# Tuning a nanobody against endoribonuclease HigB

The target is the bacterial endoribonuclease HigB: MILSFKHKGLARFFEHGSKSGIQAQHADRLRLILGRLHVATAARDMDLAGLRLHALKGERKSVWSVWVSGNWRVTFQFVGRDVELVDYEDYH

The starting nanobody, numbered sequentially along its chain, is: QWQLVESGGGLVQAGGSLRLSCTASGFTSSRLIMGWYRQTAGNEREWVALIFYDGFTLYADSVKGRFTISRDNAKNTVYLQMNSLKPEDTAVYYCTAYVLGRGLLDSEFYWGQGTPVTVSS

Predicted structure:
Amino acid sequence: MILSFKHKGLARFFEHGSKSGIQAQHADRLRLILGRLHVATAARDMDLAGLRLHALKGERKSVWSVWVSGNWRVTFQFVGRDVELVDYEDYH
Amino acid sequence: QWQLVESGGGLVQAGGSLRLSCTASGFTSSRLIMGWYRQTAGNEREWVALIFYDGFTLYADSVKGRFTISRDNAKNTVYLQMNSLKPEDTAVYYCTAYVLGRGLLDSEFYWGQGTPVTVSS
């Protein structure tokens, strides 16, 4: 279950479907990612075709990443069977 | 006081169909992410289906193509149409609702009382 977000626009999109805080062209992709995160119980549940699941390195080594489009990604971490600090980043 | 009220469970023969309903009331938001979980004796609850307020749906692989989740936002009601039922679908089915809390840190996940479904061979 998703317990928390770092990104307010993504949280509003997840709860209400508001696109004002996200890239509108990502909406369908983000619904898939967020829906799967919400029902996931471990990071490996996000190892789905095209998501490019991987762990981050260094100081973010407990953080997982999935690919949205271009340089955009969703990052998250597990606390037991739940997901926290879901973020939506333009990686440069 | 919030409520999630399930109905539509019962006994059905394999290959049959059932339609579950869940009505949400007493929540501070009418924009709820809702879904269904199920539980067999001695096991953890497993996810079945999820529906967003805007109608976007996701399904567990075990039910995809056989089950359909839908919603009527005017009635705050979600439905689970279960077709081609198998004995392994026998479980207590729970309606669920998710509400983001203040500051995005106090999310709450709500459960109904459950409606039993038995699929006989």

All structures and binding outcomes here are computational estimates, and none has been measured.

## CDR3 and its neighbors

Does Y98->W + V99->T leave the nanobody binding better or worse than the starting design?

Prediction: Better. In CDR3, W98 keeps the tyrosine's hydrogen bond to the backbone of target I2 and its contacts with F14 and H38. The larger ring trades target M1 for F5 and E15, while T99 adds a hydroxyl that hydrogen-bonds to E15. Binder L105 also settles against target F5 and K8, pairing backbones with F5. Either mutation could be responsible, and both enter the template, the best design so far.

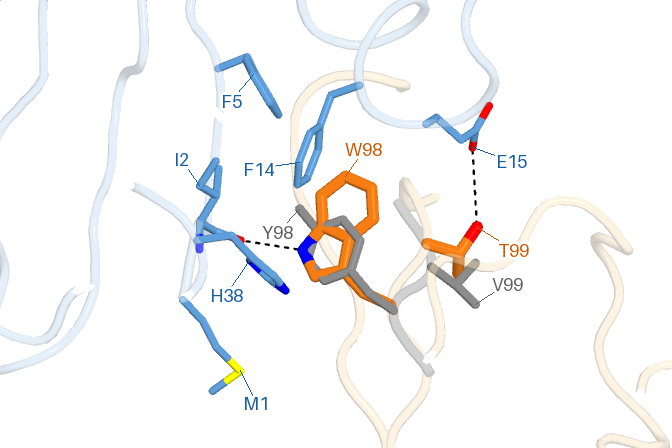
Y98->W + V99->T near target F5, F14, E15 and H38, with old side chains gray, new ones orange and target residues blue. Each close-up shows one of several predicted models, with close polar atoms joined by dashes; the text follows the consensus of the predictions, so the two can differ.

Which way does binding move with R31->N + L105->Q?

Prediction: Downward. In CDR1, N31 still touches target H16 but lacks arginine's salt bridge to E15. Polar Q105 moves to target S4, leaving binder L104 to take over at F5 and K8, a rearrangement that apparently fails to cover the losses.

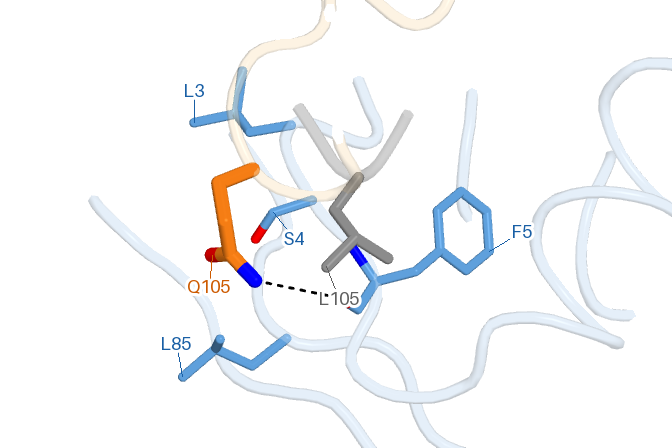
L105->Q near target L3, S4 and F5, with the old binder overlaid on the new pose.

Does R31->G + L50->I weaken or strengthen the grip?

Prediction: Neither, so the template stays. Glycine gives up the salt bridge to target E15 and the hydrogen bond to H16, while I50 in CDR2 shifts from target H38 to V39. The arginine may be dispensable, unless isoleucine is offsetting its loss.

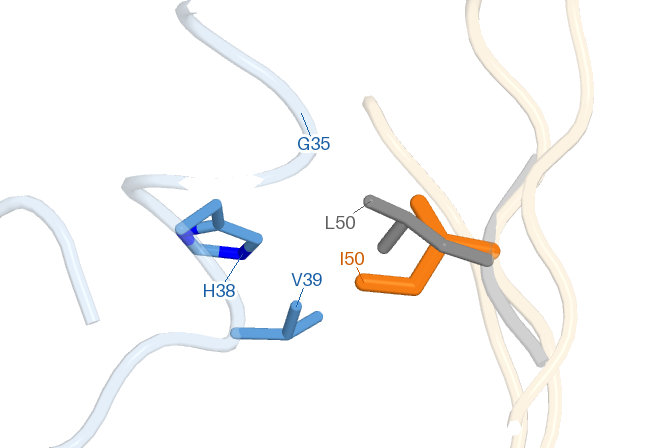
L50->I beside target G35, H38 and V39.

Does R31->L + L50->H + L105->Y + S107->I outperform the template?

Prediction: No, it falls far short, and no reliable pose emerges. In the template, L105 and S107 hydrogen-bond to HigB's N-terminal backbone, L50 rests on target H38, and binder R31 pairs with target E15. Bulkier residues might disturb the backbone pairing, but the cause cannot be isolated.

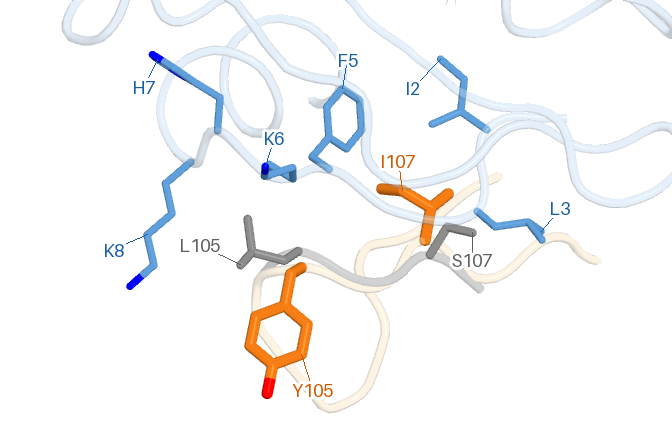
L105->Y + S107->I overlaid on the template's pose, near target I2, L3, F5 and K8.

Is binding better or worse with Y53->H + L105->H?

Prediction: Worse. The smaller ring at CDR2 position 53 loses touch with target H16. H105 only grazes target L3 and S4, and binder L104 again takes over the backbone bond to F5. Both polar replacements for L105 thus accompany a slip in the loop's register.

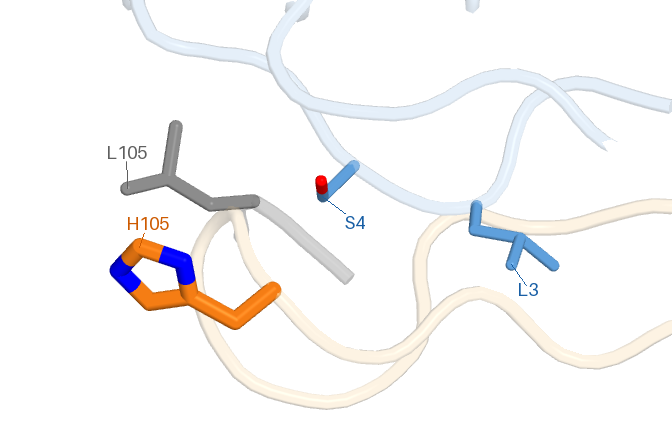
L105->H near target L3 and S4, with the old binder overlaid on the new pose.

## Around HigB's F14 and E15

In which direction does R31->S + F52->R take binding?

Prediction: Sharply downward, with no dependable pose. Binder F52 normally lies against target F14 and G35. Arginine would put a charge on that nonpolar patch, near HigB's own R31. This seems the likelier problem, since an earlier variant tolerates losing the binder's R31.

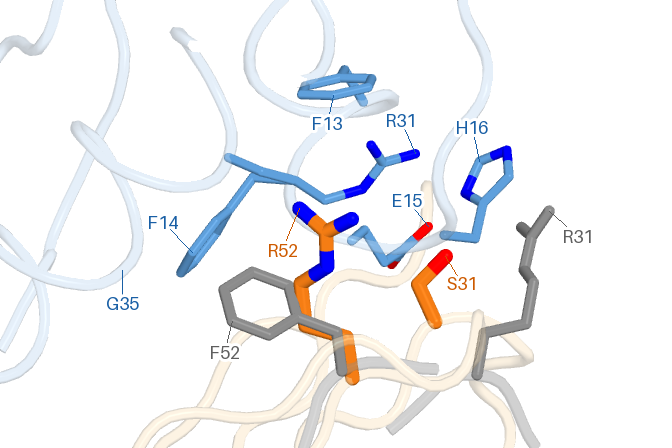
R31->S + F52->R overlaid on the template's pose, near target F14, E15, H16, R31 and G35.

Does R31->S + L105->V + D106->K + F109->R loosen or tighten the hold on HigB?

Prediction: Neither, and the template is kept. S31, V105 and R109 make only glancing contacts, and K106 has no lasting partner. The pose shifts: binder W98 loses target I2 and F5, while binder W47, L50 and Y53 gain contacts with target R36, G35 and the H16 backbone, respectively. These gains may balance the losses.

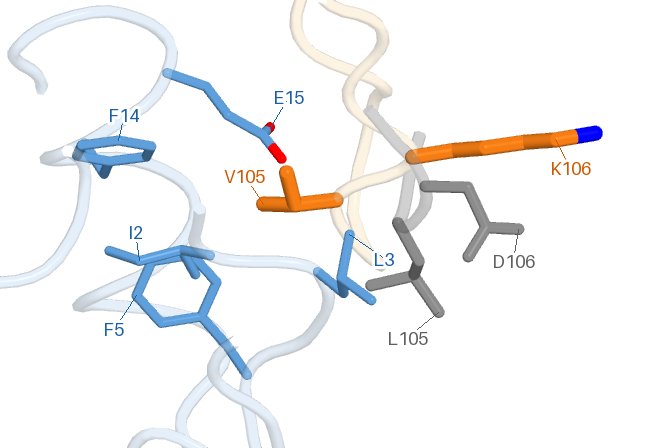
L105->V + D106->K near target I2, L3 and F5, with the old binder overlaid on the new pose.

Can I33->V + W98->R + G101->R + D106->I beat the template?

Prediction: No, it underperforms. R98 forms a salt bridge with target E15 and a hydrogen bond with H38, but loses F5. Binder T99 and L100 lose their own hydrogen bonds to E15, so the new charge pair may merely displace useful interactions. V33 moves from target F14 to E15, while R101 and I106 hardly engage.

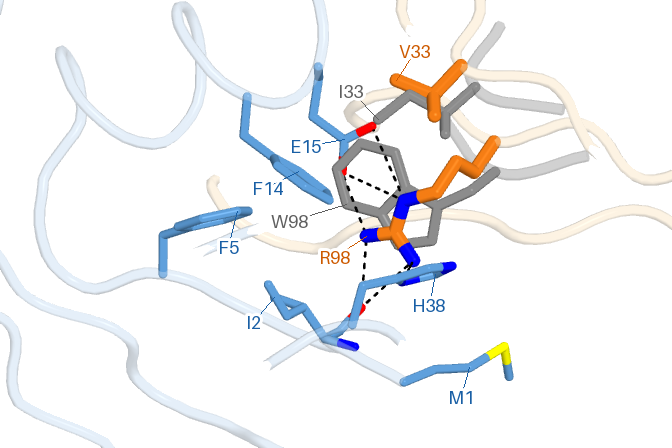
W98->R + I33->V near target F5, F14, E15 and H38.

With F52->R + W98->Y + S107->G + F109->T, does the nanobody hold HigB better or worse than the template does?

Prediction: Much worse, and the model cannot place the binder reliably. The mutations remove F109's ring from target M1, strip S107's side chain from beside target L3, and shrink W98. Both variants carrying R52 lack a settled pose, which casts suspicion on that mutation without isolating it.

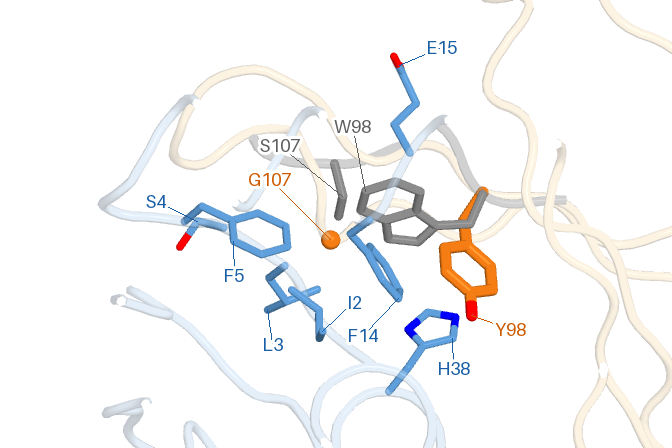
W98->Y + S107->G overlaid on the template's pose, near target I2, L3, F5, F14 and H38.

Which way does F56->Q + L100->Y shift binding?

Prediction: Steeply downward, again without a trustworthy pose. The template's F56 lies against target R31, while L100 sits against target A11 and E15. Glutamine gives up an aromatic surface, and tyrosine may be too large for leucine's place on the helix.

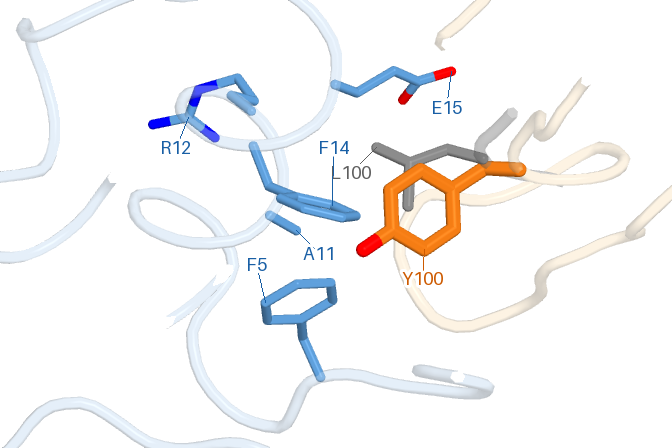
L100->Y near target F5, A11, R12 and E15.

## The contacts along HigB's helices

Does L50->V + T99->R weaken or strengthen binding?

Prediction: It strengthens it, and both mutations join the template. The contacts do not explain why. Shorter V50 only brushes target H38 and V39, and R99 replaces threonine's hydrogen bond to target E15 with a marginal contact and no salt bridge.

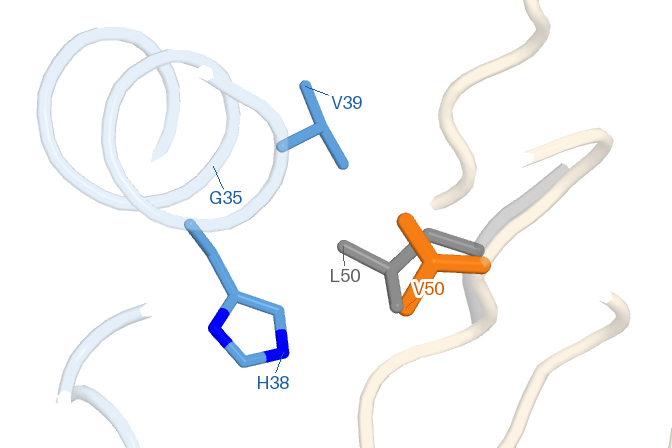
L50->V beside target G35, H38 and V39.

Does L100->Y + L104->Y outperform this updated template?

Prediction: No, it does far worse. Y100 reaches target F5, and Y104 presses against target K8 and A11. However, the backbone hydrogen bond between binder L105 and target F5 disappears, as does W98's contact with F5, and Y100 lacks leucine's backbone bond to target E15. The bulky rings seem to gain packing at the expense of the loop's fit.

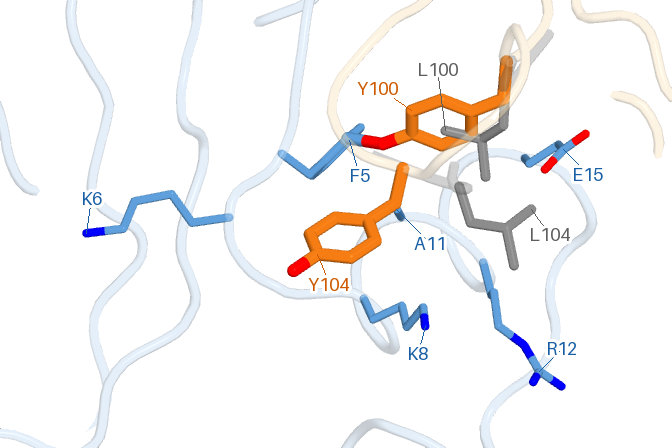
L100->Y + L104->Y near target F5, K8, A11 and E15.

Is the nanobody better or worse off with S29->V + R31->K + W98->Y + R99->I?

Prediction: Far worse. Y98 keeps the bond to target I2 but loses F5 and E15, and the backbone bonds from binder L100 and L105 vanish. K31 only skims target E15, while V29 and I99 find no steady partner. New contacts from binder Y53 apparently cannot compensate. The pattern suggests that tryptophan helps seat CDR3.

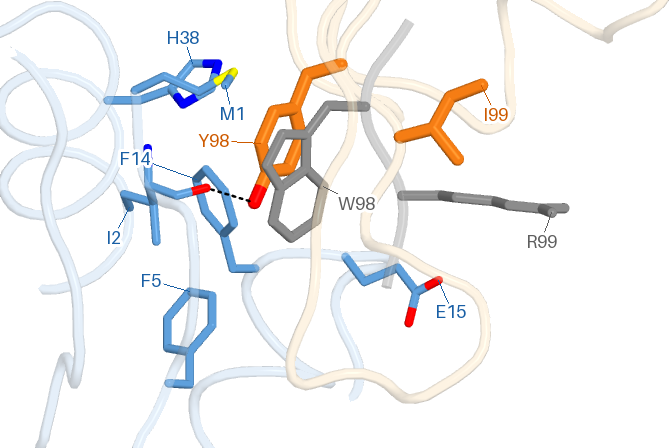
W98->Y + R99->I near target I2, F5, F14, E15 and H38.

Where does I33->V + V50->L + L104->G + S107->G send binding?

Prediction: Upward, making this variant the template. V33 touches target E15 as well as F14, and the restored L50 reaches target G35 and H38. G104 sheds a little-used side chain, while G107 loses serine's side-chain contacts but keeps the backbone pairing with target L3. Binder L100 gains target R12, and F109 gains H38. Glycine's flexibility may help the loop settle, though no single mutation can claim the gain.

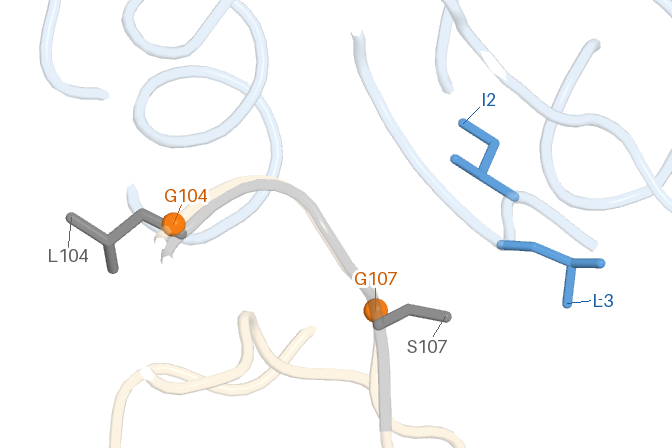
S107->G + L104->G with target I2 and L3.

## The CDR2 face

Does Y53->T + L58->S weaken or strengthen the grip?

Prediction: It weakens it greatly. T53 exchanges packing against target H16 for a hydrogen bond to the E15 backbone. Small, polar S58 lets go of target G35, as do binder L50 and F52. Glycine leaves an open patch on a helix, and uncovering it is a plausible cost.

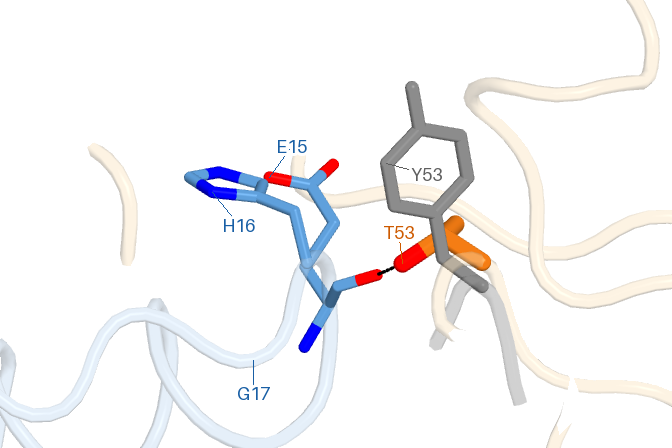
Y53->T beside target E15, H16 and G17.

Does R31->Y + L50->Y bind better than the template?

Prediction: No, it underperforms badly. Y31 loses target E15 and H16, and Y50 leaves target G35 and H38 for R31 and L32 as the pose shifts. Binder L100 and F109 lose their holds on target R12 and H38. Tyrosine may be too bulky for position 50.

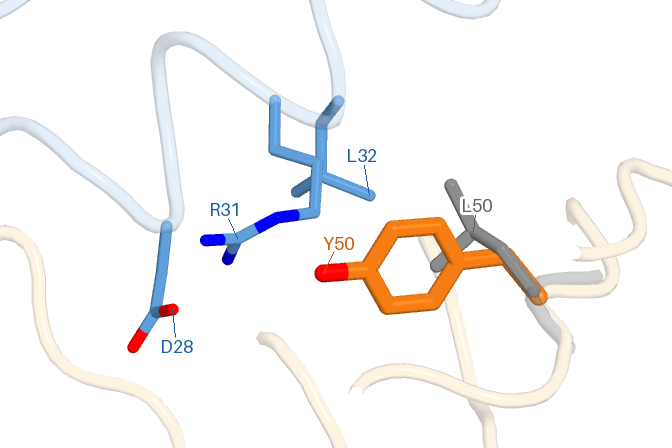
L50->Y near target D28, R31 and L32, with the old binder overlaid on the new pose.

## The whole interface

The best design carries I33->V + Y98->W + V99->R + L104->G + S107->G. Its interface is confidently modelled, and it is predicted to bind far better than the start.

Its sequence is: QWQLVESGGGLVQAGGSLRLSCTASGFTSSRLVMGWYRQTAGNEREWVALIFYDGFTLYADSVKGRFTISRDNAKNTVYLQMNSLKPEDTAVYYCTAWRLGRGGLDGEFYWGQGTPVTVSS

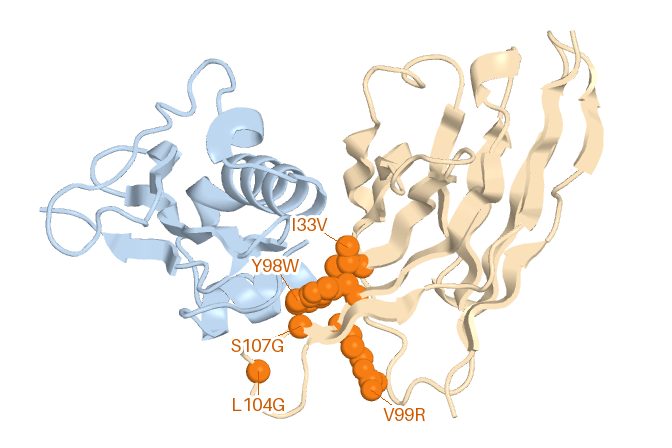
The final complex, with HigB pale blue, the nanobody pale orange and side chains that differ from the start as orange spheres.

The predictions favor a hydrophobic center bordered by backbone hydrogen bonds, although every preference is inferred from combined mutations. In CDR3, that means tryptophan at 98 against target F5, F14 and H38, and leucine at 100 against A11, R12 and E15. Leucine at 105 and a small residue at 107 suit backbone pairing with target F5 and L3.

In CDR2, they favor a modest aliphatic residue at 50, aromatics at 52, 53 and 56, and leucine at 58, together covering target F14, H16 and the helix around G35. Salt bridges from binder D54 to target R31 and from binder E44 to target R81 appear in the starting and final models, but go untested. Binder positions 31, 106 and 109 seem more forgiving.

The changes to avoid, on these predictions, are rings at 50, tyrosine at 100, arginine at 52, and extra bulk that costs CDR3 its backbone bonds to HigB.